# Reshaping an antibody against a Strongyloidea C6 domain-containing protein

A phenylalanine ends the target chain, and the starting antibody's heavy chain rested against its ring. The target was a C6 domain-containing protein from Strongyloidea, possibly a single domain of it. Every structure here was computed, and every binding outcome was inferred from those models without measurement.

Target sequence: MMICSSAACMTCMASQVSFDKANGDPGRIDSSFRLEMPDPATGCLRLTAICTAQQGFFAFMEFNVNQGGPVENQNMGQVVEALLECMNGAWFYMGIRQVNSVQCTEAPF

Starting antibody Fv: VH: EVQLVQSGPELKKPGASVKVSCKASGYTFTSYAINWVRQAPGQGLEWMGWILPATGKTTYADDFKGRFVFSLDTSVSTAYLQISSLKAEDTAVYYCERGIKFGNWGQGTLVTVSS VL: DIQVTQSPSSLSASVGDRVTITCITSTDPGYKMNWYQQKPGKVPKLLISGASKLQPGVPSRFSGSGSGTDFTLTISSLQPEDVATYYCLQISYLQWTFGQGTKVEIK

Co-folded model of the target and the binder:
Amino acid sequence: MMICSSAACMTCMASQVSFDKANGDPGRIDSSFRLEMPDPATGCLRLTAICTAQQGFFAFMEFNVNQGGPVENQNMGQVVEALLECMNGAWFYMGIRQVNSVQCTEAPF
Amino acid sequence: EVQLVQSGPELKKPGASVKVSCKASGYTFTSYAINWVRQAPGQGLEWMGWILPATGKTTYADDFKGRFVFSLDTSVSTAYLQISSLKAEDTAVYYCERGIKFGNWGQGTLVTVSS
Amino acid sequence: DIQVTQSPSSLSASVGDRVTITCITSTDPGYKMNWYQQKPGKVPKLLISGASKLQPGVPSRFSGSGSGTDFTLTISSLQPEDVATYYCLQISYLQWTFGQGTKVEIK
Repeated sequence: MMICSSAACMTCMASQVSFDKANGDPGRIDSSFRLEMPDPATGCLRLTAICTAQQGFFAFMEFNVNQGGPVENQNMGQVVEALLECMNGAWFYMGIRQVNSVQCTEAPF
Repeated sequence: EVQLVQSGPELKKPGASVKVSCKASGYTFTSYAINWVRQAPGQGLEWMGWILPATGKTTYADDFKGRFVFSLDTSVSTAYLQISSLKAEDTAVYYCERGIKFGNWGQGTLVTVSS
Repeated sequence: DIQVTQSPSSLSASVGDRVTITCITSTDPGYKMNWYQQKPGKVPKLLISGASKLQPGVPSRFSGSGSGTDFTLTISSLQPEDVATYYCLQISYLQWTFGQGTKVEIK
């Protein structure tokens, strides 16, 4: 894989996404992430955005402040994880939604 | 089996207060929120808010901030809805519901407010 | 505040017809959309959670779909026992908002 083509999907940094923290607003919780191994087929960088609710609560993940969230929200689980992939120097959910920030909230079951 | 059993119908005059009860059984009461939902006669459903039995923490929908108060008695696994300064427009069936994911509803409590 | 526009407000269809009910939201709920059925004189029953997750015991002719701000409940083949009013619910931590309901009747 030659560097010019791969560089566009290998240049992303986790700092390009604001993983918002709980800010005292009711129901807001910290977001976090974990770096993944690059895609073994393409070499493109990947990371997983993470919302973890307290016990007895389910988490909701939102992208870009009120611009929706990942389909994984529909499971209404204590943990929501969404894979982001580097494309053209930016992080994308499912190859179509550019993600610049992540917000996490929780609600009781 | 999960059950939510509500108190019986109420007939009140404007300006009075009412307290609706919702007794839960068949599950650990402190593990799940209790939602309150209103349905005026012939009208749709309105979410009023929720209360957490574990902590007593409440959230009220904007239209229900003020005269509507959620409370608990965890010793008898019961949630309460108190409505003060009753108005004719408060005439409705009031439902309690366990957690939005499970869909366990009380049978409803009709509150009628008339002069 | 969050607005949810449910359409149609009522419909009349024949047994076996495909029925479609739509909820459009003012903001993207991130799949936090539930659907309820309320038969006349009965309490509401949860049909679908998380936009598309069919609840246990709900007939497979019911399905939910949608993304962004457009969400749909579909009954693939209407049955007599499906006469009811159907509601969507958009779930947000700060405000949960029901659609106004869709009354479904048999011709």

Numbering runs sequentially along each chain. Each trial was compared with the reference, the best design so far.

## Trial 1: heavy-chain Gly99→Phe + light-chain Asp28→Asn

Gly99 grazed target Phe109, while Asp28 lay against target Gln67 and Gly68. The pair was predicted to be deleterious. No reliable pose emerged, although a ring may have been hard to fit where glycine stood.

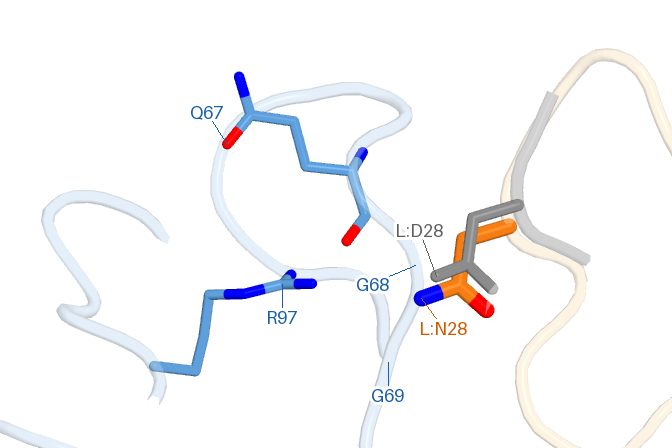
Light-chain Asp28→Asn, overlaid on the earlier pose near target Gln67, Gly68 and Gly69, with the old side chain gray, the new orange and the target blue. The close-ups each come from a single predicted structure, whose polar contacts are dashed; the text counts only contacts that most of the models share.

## Trial 2: heavy-chain Gly99→Arg + light-chain Gly50→Pro + light-chain Tyr93→Trp

Gly99 brushed target Phe109, Gly50 brushed target Gln74 and Met76, and Tyr93 covered target Pro26 and Gly27. These mutations were expected to hurt. The pose was again uncertain, perhaps because replacing glycines crowded or strained the loops.

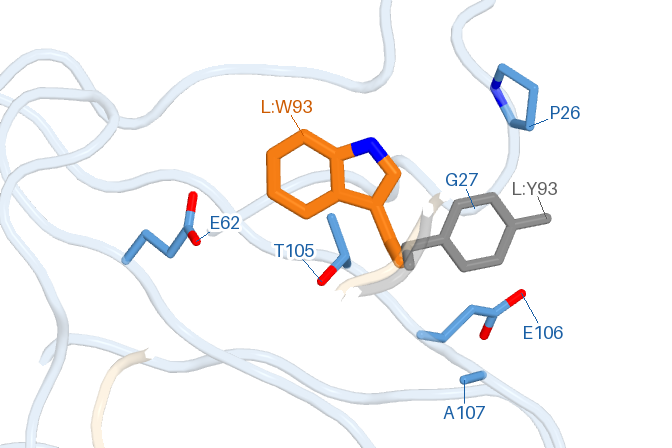
Light-chain Tyr93→Trp near target Pro26, Gly27 and Glu106.

## Trial 3: light-chain Ile91→Met

Ile91 packed against target Phe60. The mutation was predicted to be neutral, and the reference stood. Flexible Met91 held no steady contact, but light-chain Tyr93 gained a hydrogen bond to the target's Pro26 backbone and packing against Arg28, possibly compensating.

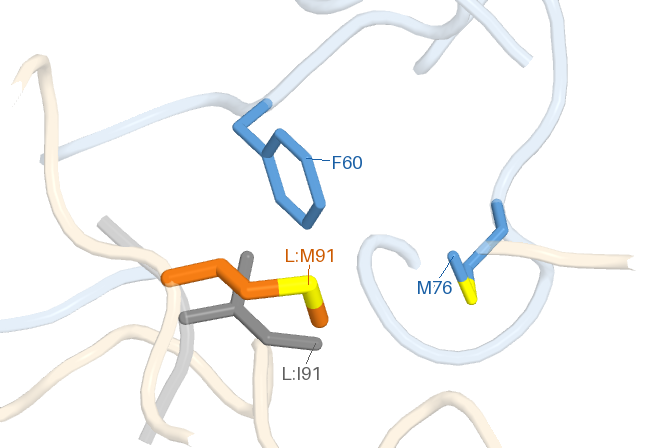
Light-chain Ile91→Met near target Phe60 and Met76.

## Trial 4: heavy-chain Ile100→Val + light-chain Leu94→Asp

Ile100 rested on target Phe58, and Leu94 had no steady partner. Predicted to be beneficial, the pair became the reference. Val100 kept Phe58, which light-chain Ile91 now reached too, and Asp94 grazed target Pro26. Heavy-chain Ala33 lost its backbone hydrogen bond to target Phe109. The smaller valine may have let the loops settle around Phe58, but neither mutation was tested alone.

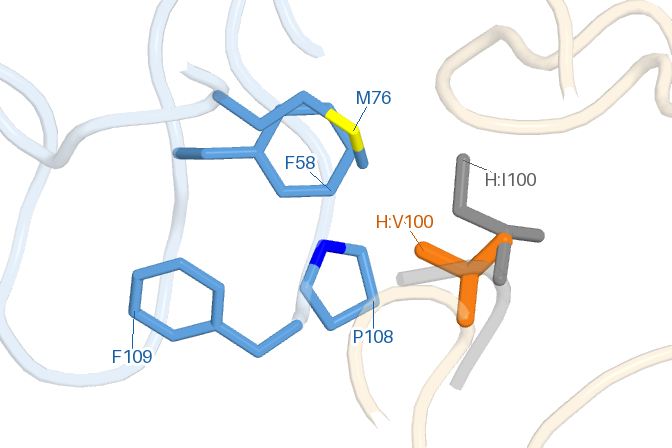
Heavy-chain Ile100→Val near target Phe58 and Met76.

## Trial 5: heavy-chain Phe102→Trp + light-chain Asp94→Ser

Phe102 and Asp94 only skimmed target Phe109 and Pro26, respectively. Changing them was expected to hurt. Trp102 gained nothing from its larger ring, and Ser94 drifted out of contact. Such small differences did not explain the result.

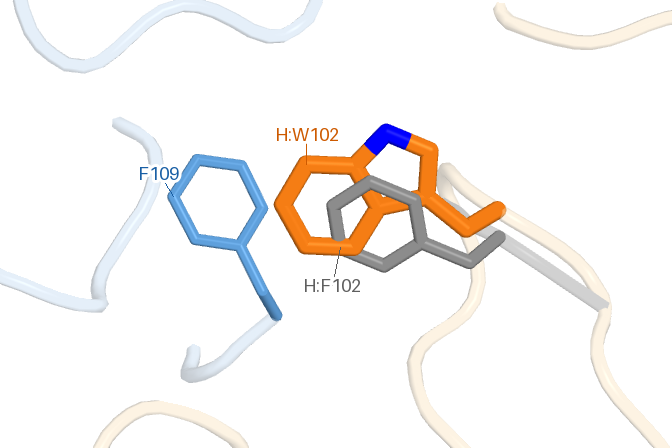
Heavy-chain Phe102→Trp beside target Phe109.

## Trial 6: heavy-chain Leu52→Trp + light-chain Ser52→Tyr

Heavy-chain Leu52 leaned on target Phe57, and light-chain Ser52 hydrogen-bonded to target Gln74. The combination was predicted to be strongly deleterious. No dependable pose remained, and either large ring could have overfilled a close contact.

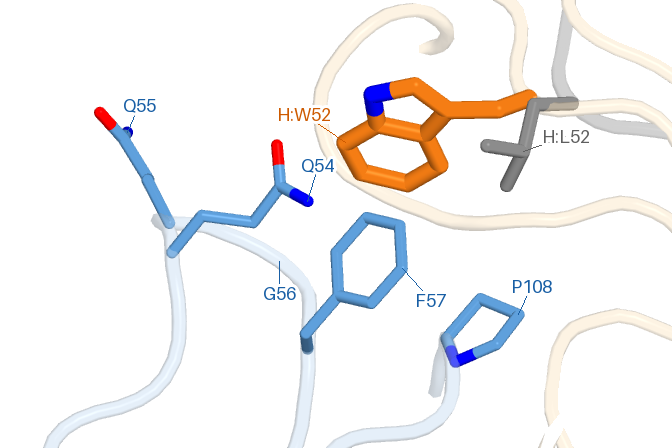
Heavy-chain Leu52→Trp near target Phe57 and Pro108.

## Trial 7: light-chain Pro29→Val + light-chain Asp94→Leu

Pro29 had no lasting target contact, and Asp94 brushed target Pro26. The mutations were expected to hurt badly. The complex could not be modelled confidently. Since the starting design had accommodated Leu94, one possibility was that proline's rigidity had been shaping the first light-chain loop.

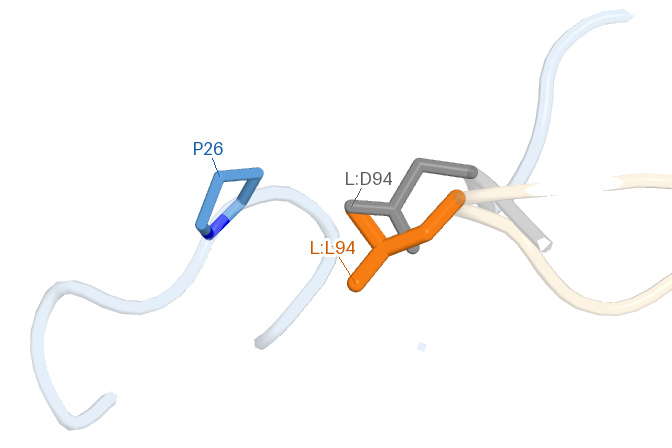
Light-chain Asp94→Leu near target Pro26.

## Trial 8: heavy-chain Phe102→Tyr + light-chain Tyr93→Arg

Phe102 grazed target Phe109, while Tyr93 lay over target Pro26 and Gly27. The prediction for this pair was deleterious. Tyr102 had no steady contact, and Arg93 formed a salt bridge with target Glu62 and a hydrogen bond with Asn66. Heavy-chain Lys101 lost its bond to the target's Met76 backbone. Exposed polar contacts compete with water and may not have repaid the lost ring packing.

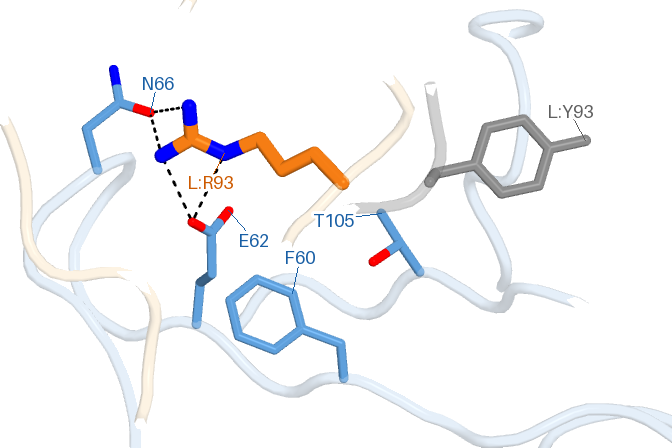
Light-chain Tyr93→Arg near target Glu62 and Asn66, with the old binder overlaid on the new pose.

## Trial 9: heavy-chain Leu52→Met + light-chain Ile91→Phe

Leu52 touched target Phe57, and Ile91 touched target Phe58. This pair was expected to help and was carried forward. Met52 kept Phe57, while Phe91 spanned target Phe58, Phe60 and Met76. Light-chain Tyr93 also reached target Glu106. A broad ring plausibly filled the hydrophobic patch better, though its contribution was not isolated.

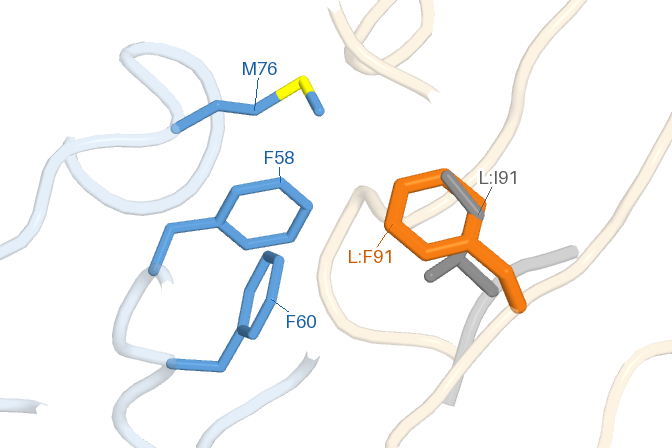
Light-chain Ile91→Phe among target Phe58, Phe60 and Met76.

## Trial 10: heavy-chain Phe102→Tyr + light-chain Gly30→Ser + light-chain Ser92→Asp

All three old residues touched the target lightly: Phe102 at Phe109, Gly30 at Phe60 and Asn73, and Ser92 at Ala107 and Pro108. The trio was predicted to be beneficial and became the reference. Ser30 packed against target Gly68, hydrogen-bonded to the Gly69 backbone and bonded through its own backbone to Asn73. Tyr102 and Asp92 made little or no contact. Serine's small hydroxyl seemed suited to the exposed target backbone, but the credit remained shared.

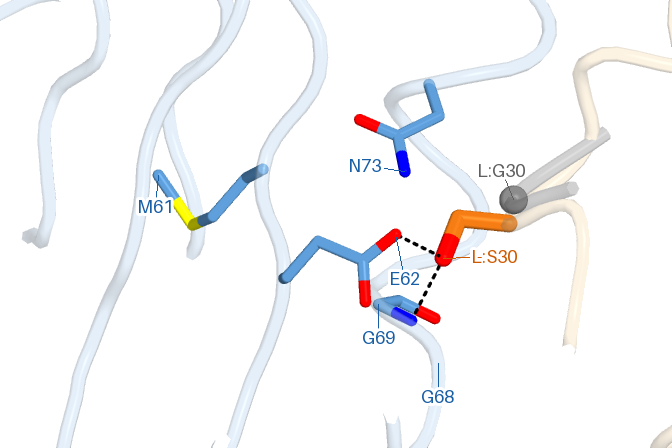
Light-chain Gly30→Ser near target Gly68, Gly69 and Asn73.

## Trial 11: light-chain Ser30→Gly + light-chain Lys32→Arg + light-chain Phe91→Ile

Ser30 engaged target Gly68, Gly69 and Asn73. Lys32 and Phe91 shared target Phe60, with Phe91 also on Met76. The set was expected to hurt. Arg32 kept Phe60, but Gly30 lost the hydrogen bonds and Ile91 packed only against target Phe58. Either loss could have explained the decline.

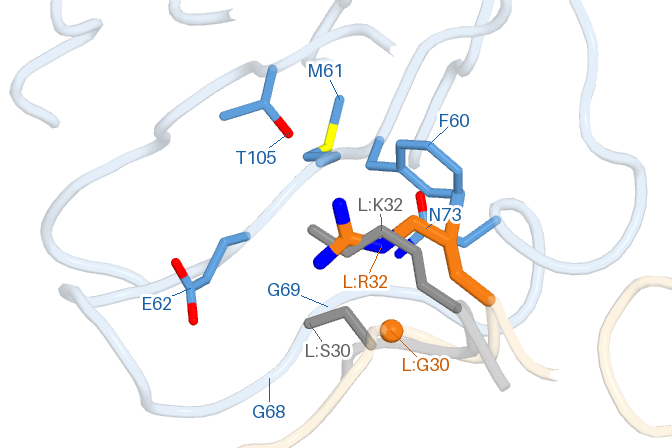
Light-chain Ser30→Gly + Lys32→Arg near target Phe60, Gly68, Gly69 and Asn73.

## Trial 12: light-chain Tyr31→His + light-chain Lys32→Arg

Tyr31 spread across target Pro70, Val71, Asn73 and Gln74, and Lys32 lay on target Phe60. A strongly deleterious effect was predicted. His31 retained only Gln74, now with a hydrogen bond, while Arg32 added a bond to target Thr105. Light-chain Ser30 lost target Gly68 and Gly69, suggesting that the smaller, more polar ring supported the loop poorly.

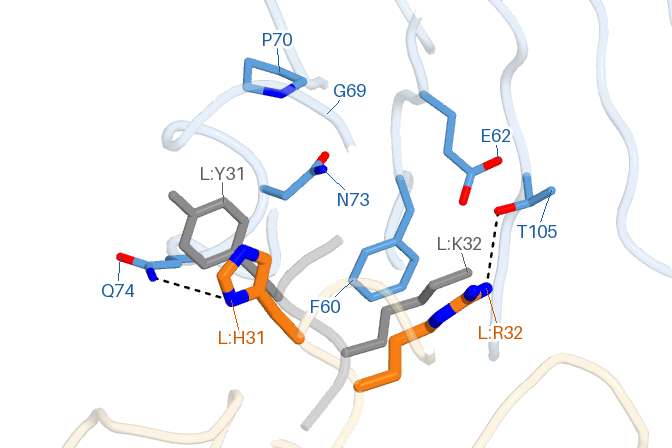
Light-chain Tyr31→His + Lys32→Arg near target Phe60, Pro70, Gln74 and Thr105.

## Trial 13: heavy-chain Trp50→Tyr + light-chain Tyr93→Glu

Trp50 bridged target Phe57 and Pro108, while Tyr93 touched target Pro26, Gly27, Phe57 and Glu106. These mutations were expected to hurt greatly. Tyr50 kept only Pro108, Glu93 had no steady partner, and light-chain Asp92 came close to target Glu62. Lost aromatic packing and repulsion between acids were both plausible causes.

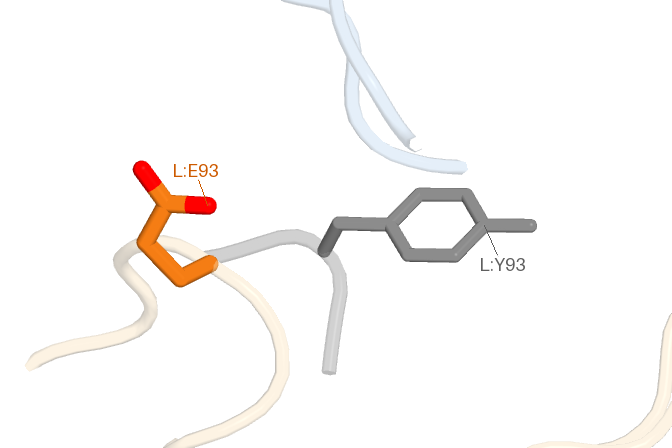
Light-chain Tyr93→Glu, with the old binder overlaid on the new pose and no target residue close enough to draw.

## Trial 14: heavy-chain Met52→Leu

Met52 contacted target Gly56, Phe57 and Pro108. Restoring leucine was predicted to be beneficial and gave a new reference. Leu52 kept Phe57 and Pro108, while several contacts elsewhere disappeared, so contacts alone did not explain the gain. Leucine may lose less flexibility on binding. The result also hinted that Phe91 had driven trial 9.

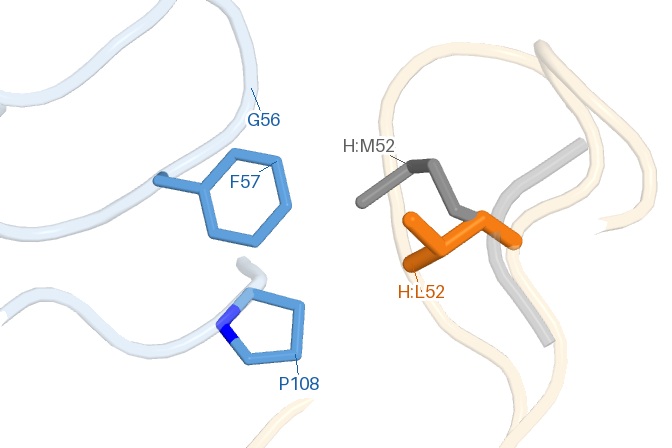
Heavy-chain Met52→Leu near target Gly56, Phe57 and Pro108.

## Trial 15: light-chain Tyr31→Phe + light-chain Phe91→Ile

Tyr31 covered target Pro70, Val71, Asn73 and Gln74, and Phe91 met target Phe60 and Met76. The pair was predicted to be severely deleterious. Phe31 preserved tyrosine's packing, whereas Ile91 merely grazed the target. An underfilled hydrophobic patch was the likelier cause, although the missing hydroxyl could also have mattered.

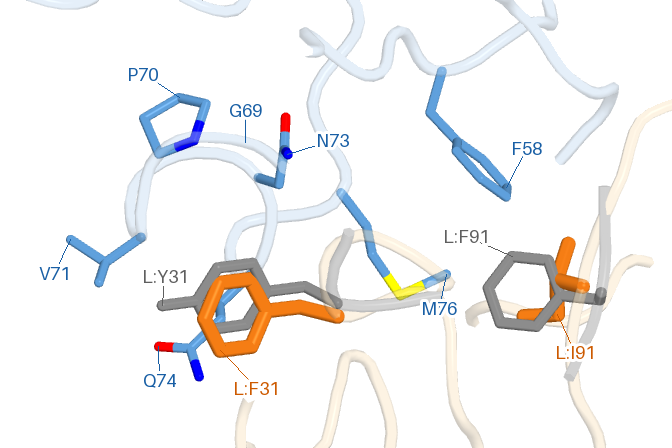
Light-chain Tyr31→Phe + Phe91→Ile near target Phe58, Pro70, Gln74 and Met76.

## Trial 16: light-chain Asp28→Tyr + light-chain Tyr31→His

Asp28 sat against target Gln67 and Gly68, with Tyr31 on target Pro70, Val71, Asn73 and Gln74. The mutations were expected to hurt substantially. Tyr28 shifted to target Asn66 and Gln67, and His31 kept only Asn73. Backbone hydrogen bonds from light-chain Ser30 and Gly50 disappeared. Histidine again seemed to cover too little of this surface.

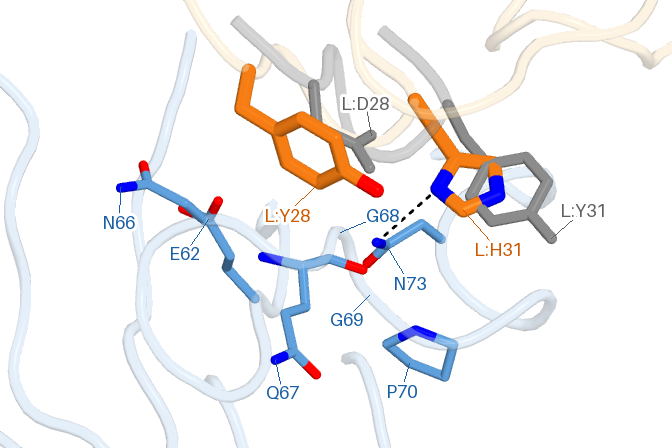
Light-chain Asp28→Tyr + Tyr31→His near target Asn66, Gln67, Pro70 and Asn73.

## The resulting design

The design from trial 14 was the overall best, with a confidently modelled interface and far better predicted binding than the start. It carried heavy-chain Ile100→Val + Phe102→Tyr and light-chain Gly30→Ser + Ile91→Phe + Ser92→Asp + Leu94→Asp.

Final sequence: VH: EVQLVQSGPELKKPGASVKVSCKASGYTFTSYAINWVRQAPGQGLEWMGWILPATGKTTYADDFKGRFVFSLDTSVSTAYLQISSLKAEDTAVYYCERGVKYGNWGQGTLVTVSS VL: DIQVTQSPSSLSASVGDRVTITCITSTDPSYKMNWYQQKPGKVPKLLISGASKLQPGVPSRFSGSGSGTDFTLTISSLQPEDVATYYCLQFDYDQWTFGQGTKVEIK

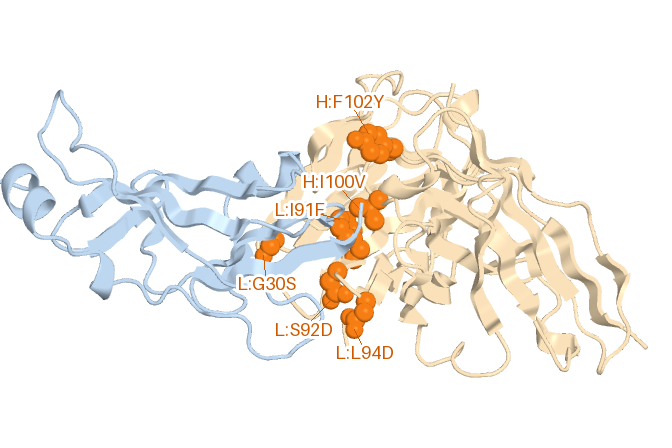
The final complex, with the target pale blue, the binder pale orange and side chains that differ from the start as orange spheres.

## What this target wants from a binder

The predictions favored hydrophobic cover for the target's strands: light-chain Phe91 on Phe60 and Met76, heavy-chain Val100 on Phe58, and heavy-chain Leu52 on Phe57 and Pro108. Heavy-chain Trp50, Tyr32 and Ala33 held the target's terminal Pro108 and Phe109.

On the light chain, they favored small, polar Ser30 beside the target's Gly69 backbone, with Ser52 bonding to target Gln74. Broad rings suited the flanks, with Tyr31 over target Pro70, Val71, Asn73 and Gln74, and Tyr93 over target Pro26 and Gly27.

The models argued against histidine at light-chain 31, charge at light-chain 93, losing light-chain Pro29, and bulk at heavy-chain 99 or either chain's position 52. These warnings all came from combined mutations, so each remains an inference. Overall, the predictions favored preserving broad packing over trading it for isolated polar bonds.